The target was a putative ATP-dependent zinc protease domain-containing protein from Neptuniibacter, possibly just one domain of it: MGKERIATGWQEWALLPELGLPPLQTKIDSGRQTSTLHAFMTEEFERDEQVYVRFCIHPKQNDHSDAIMCEAPILGKYEGTNKHGDPDNDYLIRTTIQMGQQQWPVELVITNMDDMTFRLLLGHSAIDGRLIVDPAATFLLGGPDDIIDNSPQKAEK

The starting design was an 85-residue helical minibinder: MSKREKARELAKEIAEEFGIKKGFEALEKFQKSEEGKEFLKVAQEAYDEGIVDDKESDELLQNFSQAFKEGQFNKYFKKLKKIVQ

The site combined a strand surface, including the target's Phe40, Met41, Cys56 and Met69, with a polar loop running from its His58 to Ala67 and a separate loop carrying Asp114. The binder's second helix lay mainly against the strands, its third against the polar loop, and its fourth reached across both. Nothing was tested at the bench; all structures and binding effects came from computation. Each trial modified the best design so far, called the template here.

The first trial put glutamine in place of the binder's Leu40 and phenylalanine in place of Gln62, and it came out behind in the prediction. Leu40 had rested against the target's Ser65, and Gln62 against its Met41. The variant could not be placed reliably on the target, so its contacts offered no explanation.

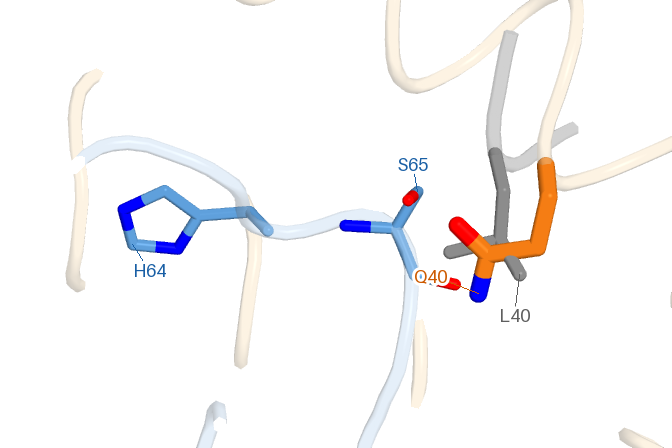
Glutamine in place of binder Leu40 near target His64 and Ser65, with the old side chain gray, the new one orange and the target's residues blue. Only one of the repeated predictions is pictured each time, with dashes for its possible hydrogen bonds; a bond that most other predictions lack is treated as absent in the text.

Trial 2 combined tryptophan in place of Leu27, aspartate in place of Gln31, arginine in place of Asp54 and leucine in place of Ser57, and it ranked lower. Leu27 had touched the target's Phe40, Met41 and Met69, Gln31 had hydrogen-bonded to its Ala67 backbone, and the other two had flanked its His64. Crowding from the larger side chains was plausible, but the binding geometry was too uncertain to tell.

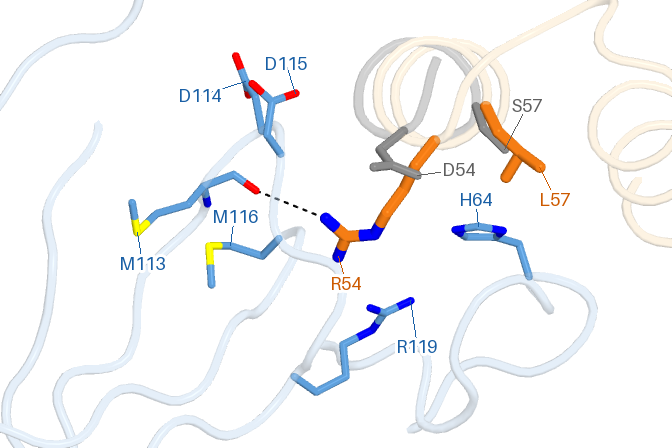
Arginine in place of binder Asp54 and leucine in place of Ser57, with target His64, Asp114, Asp115 and Arg119.

With leucine in place of Lys29, histidine in place of Ala43, and serines in place of Asp53 and Asp54, trial 3 was favored by the calculation. Position 29 stayed off the interface, but His43 reached the target's His64, which the alanine had not. Ser54 preserved the hydrogen bond to that histidine, and Ser53 grazed the target's Asp114. Better enclosure of the histidine may have helped, as may shedding two negative charges near an acidic loop. All four swaps entered the template.

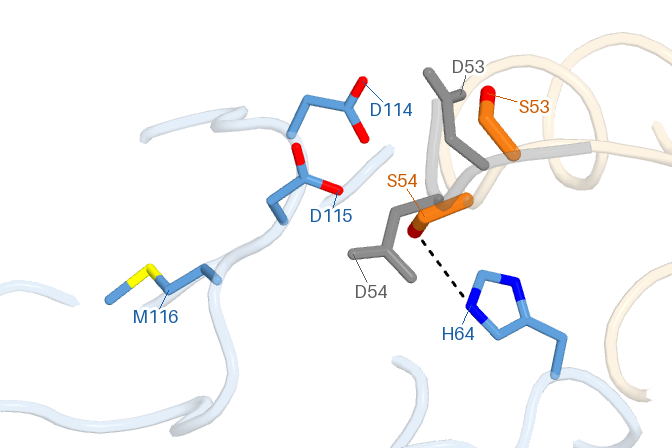
Serines in place of binder Asp53 and Asp54, with target His64, Asp114, Asp115 and Met116.

Trial 4 introduced glutamate in place of Ala15, isoleucine in place of Gln62 and leucine in place of Val84, and predicted affinity was higher. Only position 62 touched the target. Where glutamine had met Met41 alone, isoleucine met both Phe40 and Met41, a sensible match of a branched hydrocarbon to a nonpolar patch. The remote swaps could also have contributed, and all three were kept.

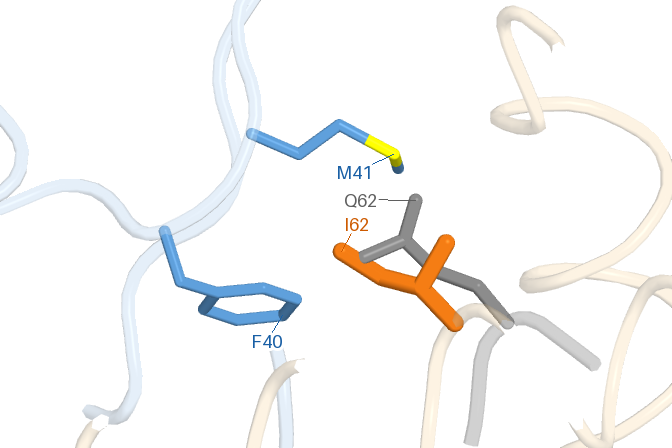
Isoleucine in place of binder Gln62, against target Phe40 and Met41.

Glutamine in place of His43, threonine in place of Gln44 and serine in place of Tyr47 left trial 5 far behind in the prediction. Gln44 had hydrogen-bonded to the target backbone at Asn62, His64 and Ser65, whereas threonine made no lasting contact. Tyr47 had bonded to the target's Asn62 and, like His43, leaned on its His64; their replacements only brushed that histidine. The binder's Ser54 and Ser57 lost their bonds to it too, suggesting that these residues held the loop cooperatively.

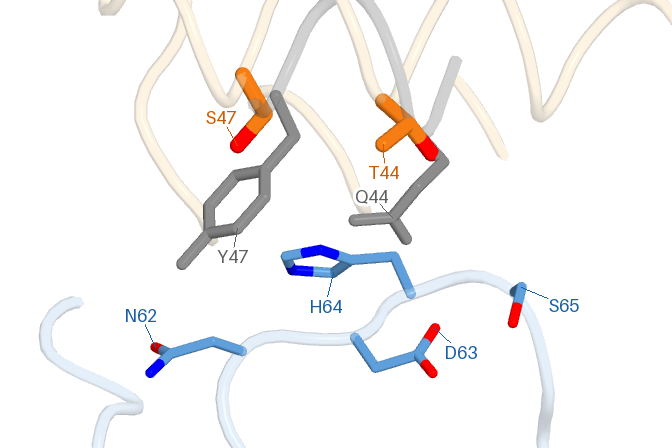
Threonine in place of binder Gln44 and serine in place of Tyr47, beside target Asn62, Asp63, His64 and Ser65.

In trial 6, tryptophan in place of Ser54 and isoleucine in place of Leu61 gave a design predicted to bind more weakly. The tryptophan spread over the target's His58, Asn62, Asp63, His64, Met116 and Arg119, bonding to His64 through its own backbone. Ile61 met that histidine but gave up the leucine's contact with target Phe40. The extra contacts brought no net benefit, perhaps because a large ring suited these mostly polar surroundings poorly, or because the Phe40 packing mattered more.

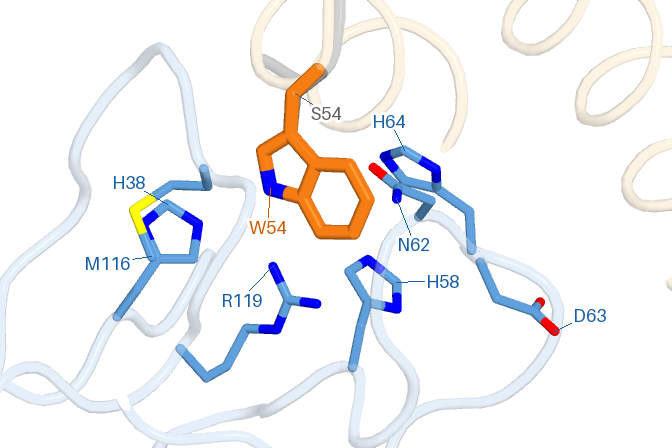
Tryptophan in place of binder Ser54, among target His58, Asn62, Asp63, His64, Met116 and Arg119.

Trial 7, with alanines in place of Gly23 and Glu28, came out ahead in the prediction. Glycine had scarcely reached the target's Met41, while the added methyl group settled against it. Ala28 retained the glutamate's contact with target Met69 without bringing a charge to that nonpolar side chain. Alanine may also have steadied the backbone at the start of the second helix. Both swaps were carried forward.

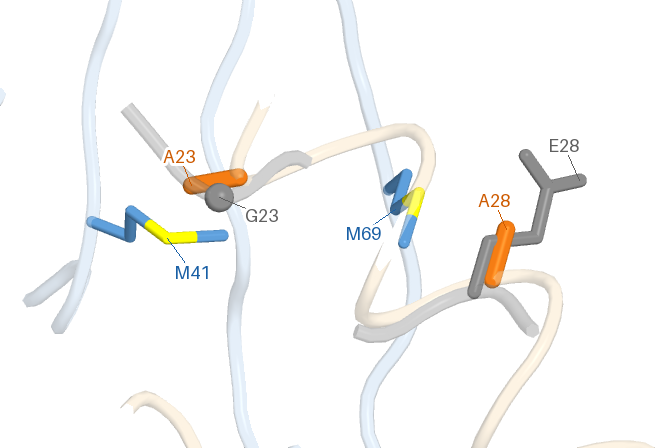
Alanines in place of binder Gly23 and Glu28, with target Met41 and Met69.

Methionine in place of Phe24 and valine in place of Leu40 made trial 8 rank much lower. Phe24 had lain across the target's Met41, Thr42, Glu43, Arg54, Phe55, Cys56 and Met69. Methionine reached all but Glu43, valine still touched target Ser65, and the binder's Ala28 lost Met69. These modest changes hardly explained so large a drop, though a flexible chain may have filled the site less well than a flat, rigid ring.

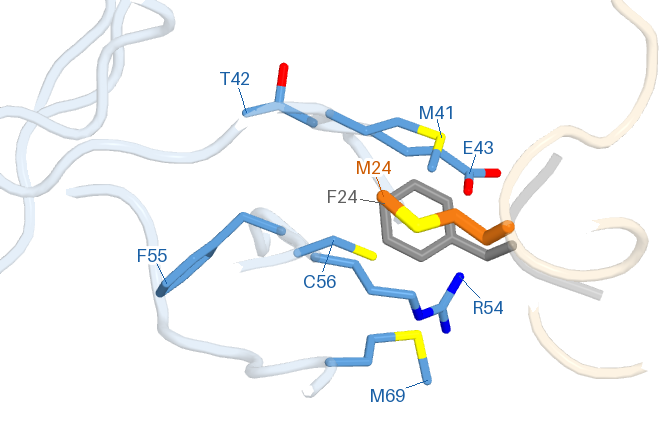
Methionine in place of binder Phe24, over target Met41, Glu43, Arg54, Cys56 and Met69.

Trial 9 placed serine in place of Gln31 and histidine in place of Lys55, and was strongly disfavored by the calculation. Serine, apparently too short, lost the glutamine's packing and backbone hydrogen bond at target Ala67, and the binder's Ala28 again left Met69. His55 stayed against target Asp114 and even gained a hydrogen bond to it. The lost backbone bond was a likely cost, as was removing a full positive charge beside the aspartate.

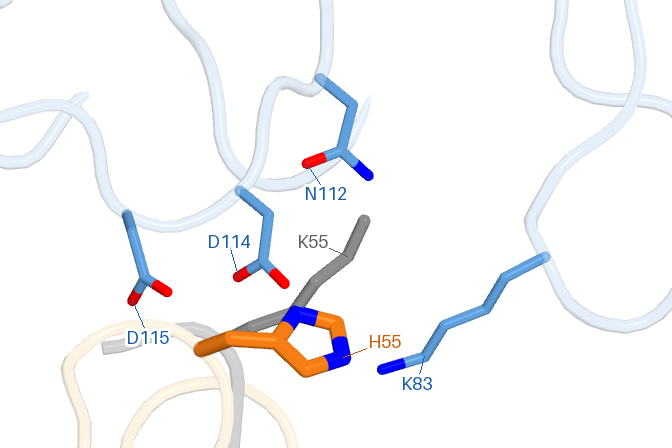
Histidine in place of binder Lys55, near target Lys83, Asn112, Asp114 and Asp115.

With valine in place of both Arg8 and Ala46, and leucine in place of Phe73, trial 10 ranked about level with the template. None of these positions engaged the target before or after. Elsewhere, hydrogen bonds to the target's Asp114 appeared while bonds to its Asn62 and His64 vanished, possibly an even trade. The swaps were not retained.

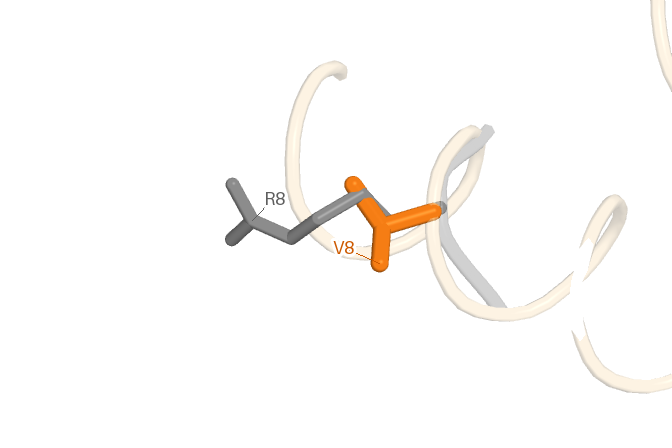
Valine in place of binder Arg8, with no target residue near enough to draw.

Trial 11 used isoleucine in place of Ser57, alanine in place of Asn63 and asparagine in place of Glu70, and predicted affinity was lower. Only position 57 met the target, where isoleucine kept the serine's packing on His64 but could not supply its hydrogen bond. The binder's His43 and Asp58 also lost contacts with that histidine, while Gln44 and Ser54 gained some. This reshuffling did not single out a cause.

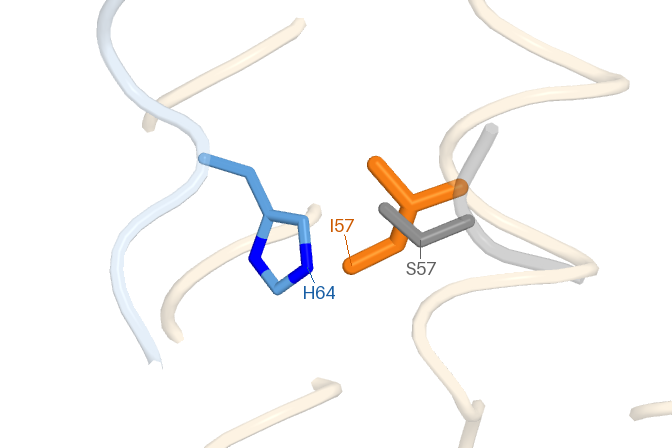
Isoleucine in place of binder Ser57, beside target His64.

Glutamate in place of Phe24, isoleucine in place of Leu27, arginine in place of Lys55 and glutamate in place of Asp58 put trial 12 far behind in the prediction. No dependable arrangement of the complex emerged. Burying a carboxylate where the ring had been, near target Glu43, was probably costly. Lengthening Asp58 could also have upset its hydrogen bonds to the target's His58 and His64.

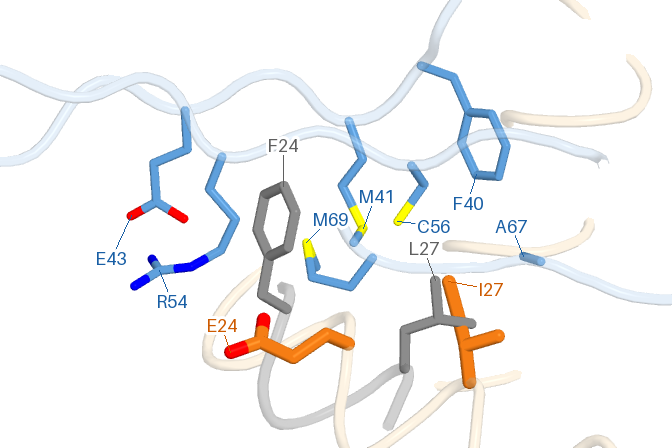
Glutamate in place of binder Phe24 and isoleucine in place of Leu27, with target Phe40, Met41, Glu43, Cys56 and Met69.

Trial 13 had leucine in place of His43, arginine in place of Tyr47, glutamate in place of Lys55 and phenylalanine in place of Ile62, and it was predicted to bind far more weakly. Leu43 lost the target's His64, and Arg47 only skimmed it, with no bond to Asn62. Glu55 made a backbone hydrogen bond to target Asp114 but set two negative charges side by side, while Phe62 stayed on target Met41. The whole binder shifted, perhaps from that repulsion and the loosened loop, and its Leu27 slid off Phe40.

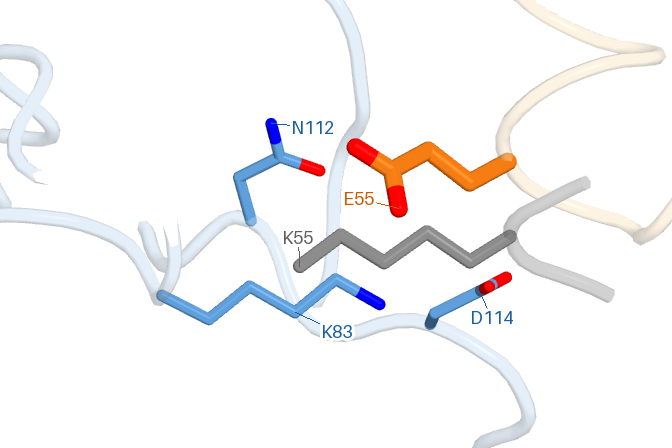
Glutamate in place of binder Lys55, with target Lys83, Asn112 and Asp114.

In trial 14, leucine in place of both Phe24 and Tyr47, methionine in place of Gln31 and serine in place of Asp58 ranked much lower. The swaps removed two aromatic rings along with the groups that had bonded to the target's Ala67, Asn62, His58 and His64. Nonpolar bulk presumably could not substitute for those bonds, though the variant's placement was too doubtful to inspect.

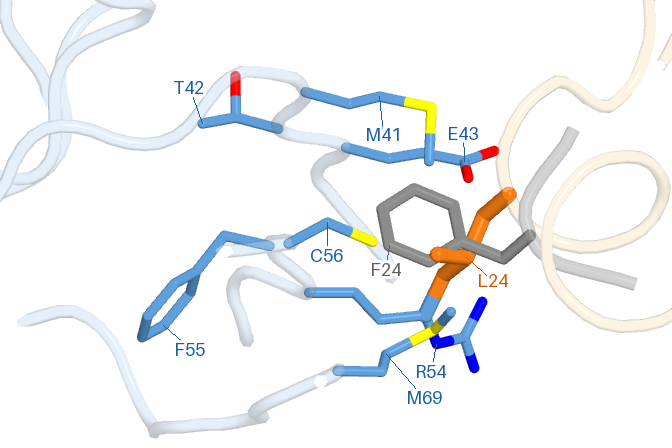
Leucine in place of binder Phe24, with target Met41, Arg54, Phe55, Cys56 and Met69.

Trial 15 brought valine in place of Arg8, leucine in place of Phe30, isoleucine in place of Ser57 and methionine in place of Phe64, and it ranked higher. Only Ile57 touched the target, again packing on His64 without the serine's hydrogen bond. The binder's Lys22 took over from Ala23 against target Met41 and bonded to the Thr42 backbone. Since Val8 and Ile57 had each appeared without a gain, the two phenylalanine swaps may have helped by repacking the binder, but that was not isolated. All four joined the template.

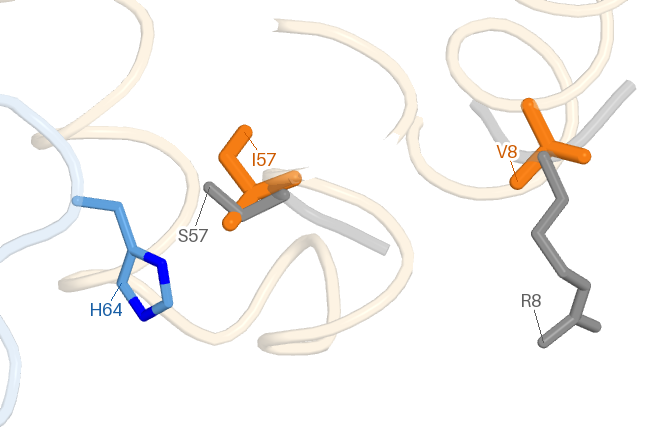
Isoleucine in place of binder Ser57 and valine in place of Arg8, with target His64.

Histidine in place of Phe24, proline in place of Leu27, leucine in place of Gln31 and glycine in place of Asp58 were heavily disfavored by the calculation in trial 16. The old residues had covered the target's strands and bonded to its Ala67 and His58. No trustworthy complex was obtained, and proline and glycine may well have destabilized the two helices carrying those contacts.

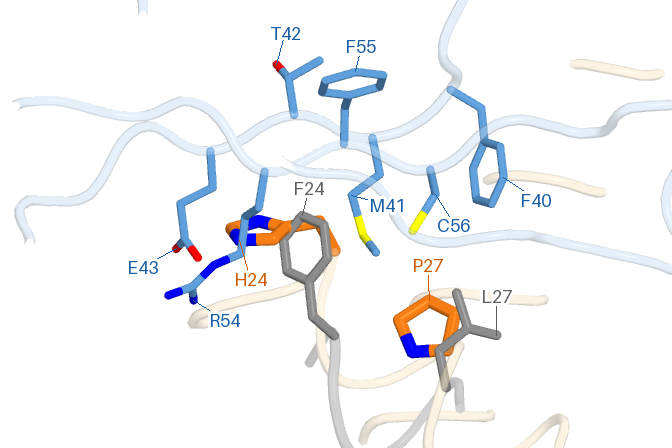
Histidine in place of binder Phe24 and proline in place of Leu27, laid onto the earlier design's pose, with target Phe40, Met41, Arg54 and Cys56.

The best design was that of trial 15, which also carried the swaps of trials 3, 4 and 7. It ranked far above the start, with a confidently predicted interface: MSKREKAVELAKEIEEEFGIKKAFEALALLQKSEEGKEFLKVHQEAYDEGIVSSKEIDELLINMSQAFKEGQFNKYFKKLKKILQ

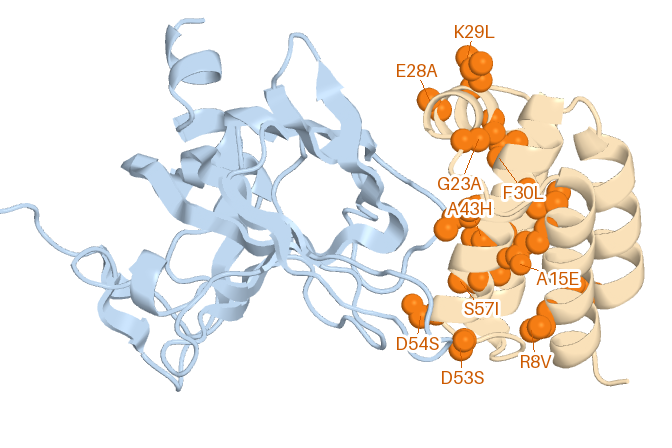
The whole final complex, with the target pale blue, the binder pale orange and side chains that differ from the start as orange spheres.

Although no swap was tested alone, the predictions favored a consistent pattern. On the strands, they favored an aromatic ring at binder position 24, with aliphatic Leu27, Leu61 and Ile62 around the target's Phe40 and Met41, and alanines at binder positions 23 and 28. Along the polar loop, they favored the binder's Gln31 and Gln44, long enough to bond to the target backbone, with its Leu40 against Ser65. Target His64 was best surrounded by the binder's His43, Tyr47 and a small polar Ser54, with isoleucine acceptable at 57 in the right context. The binder's Asp58 paired with target His58, and its Lys55 sat beside target Asp114. The calculations argued against replacing binder Phe24, shortening those glutamines, putting a bulky residue at binder position 54, or bringing negative charge toward the target's Asp114.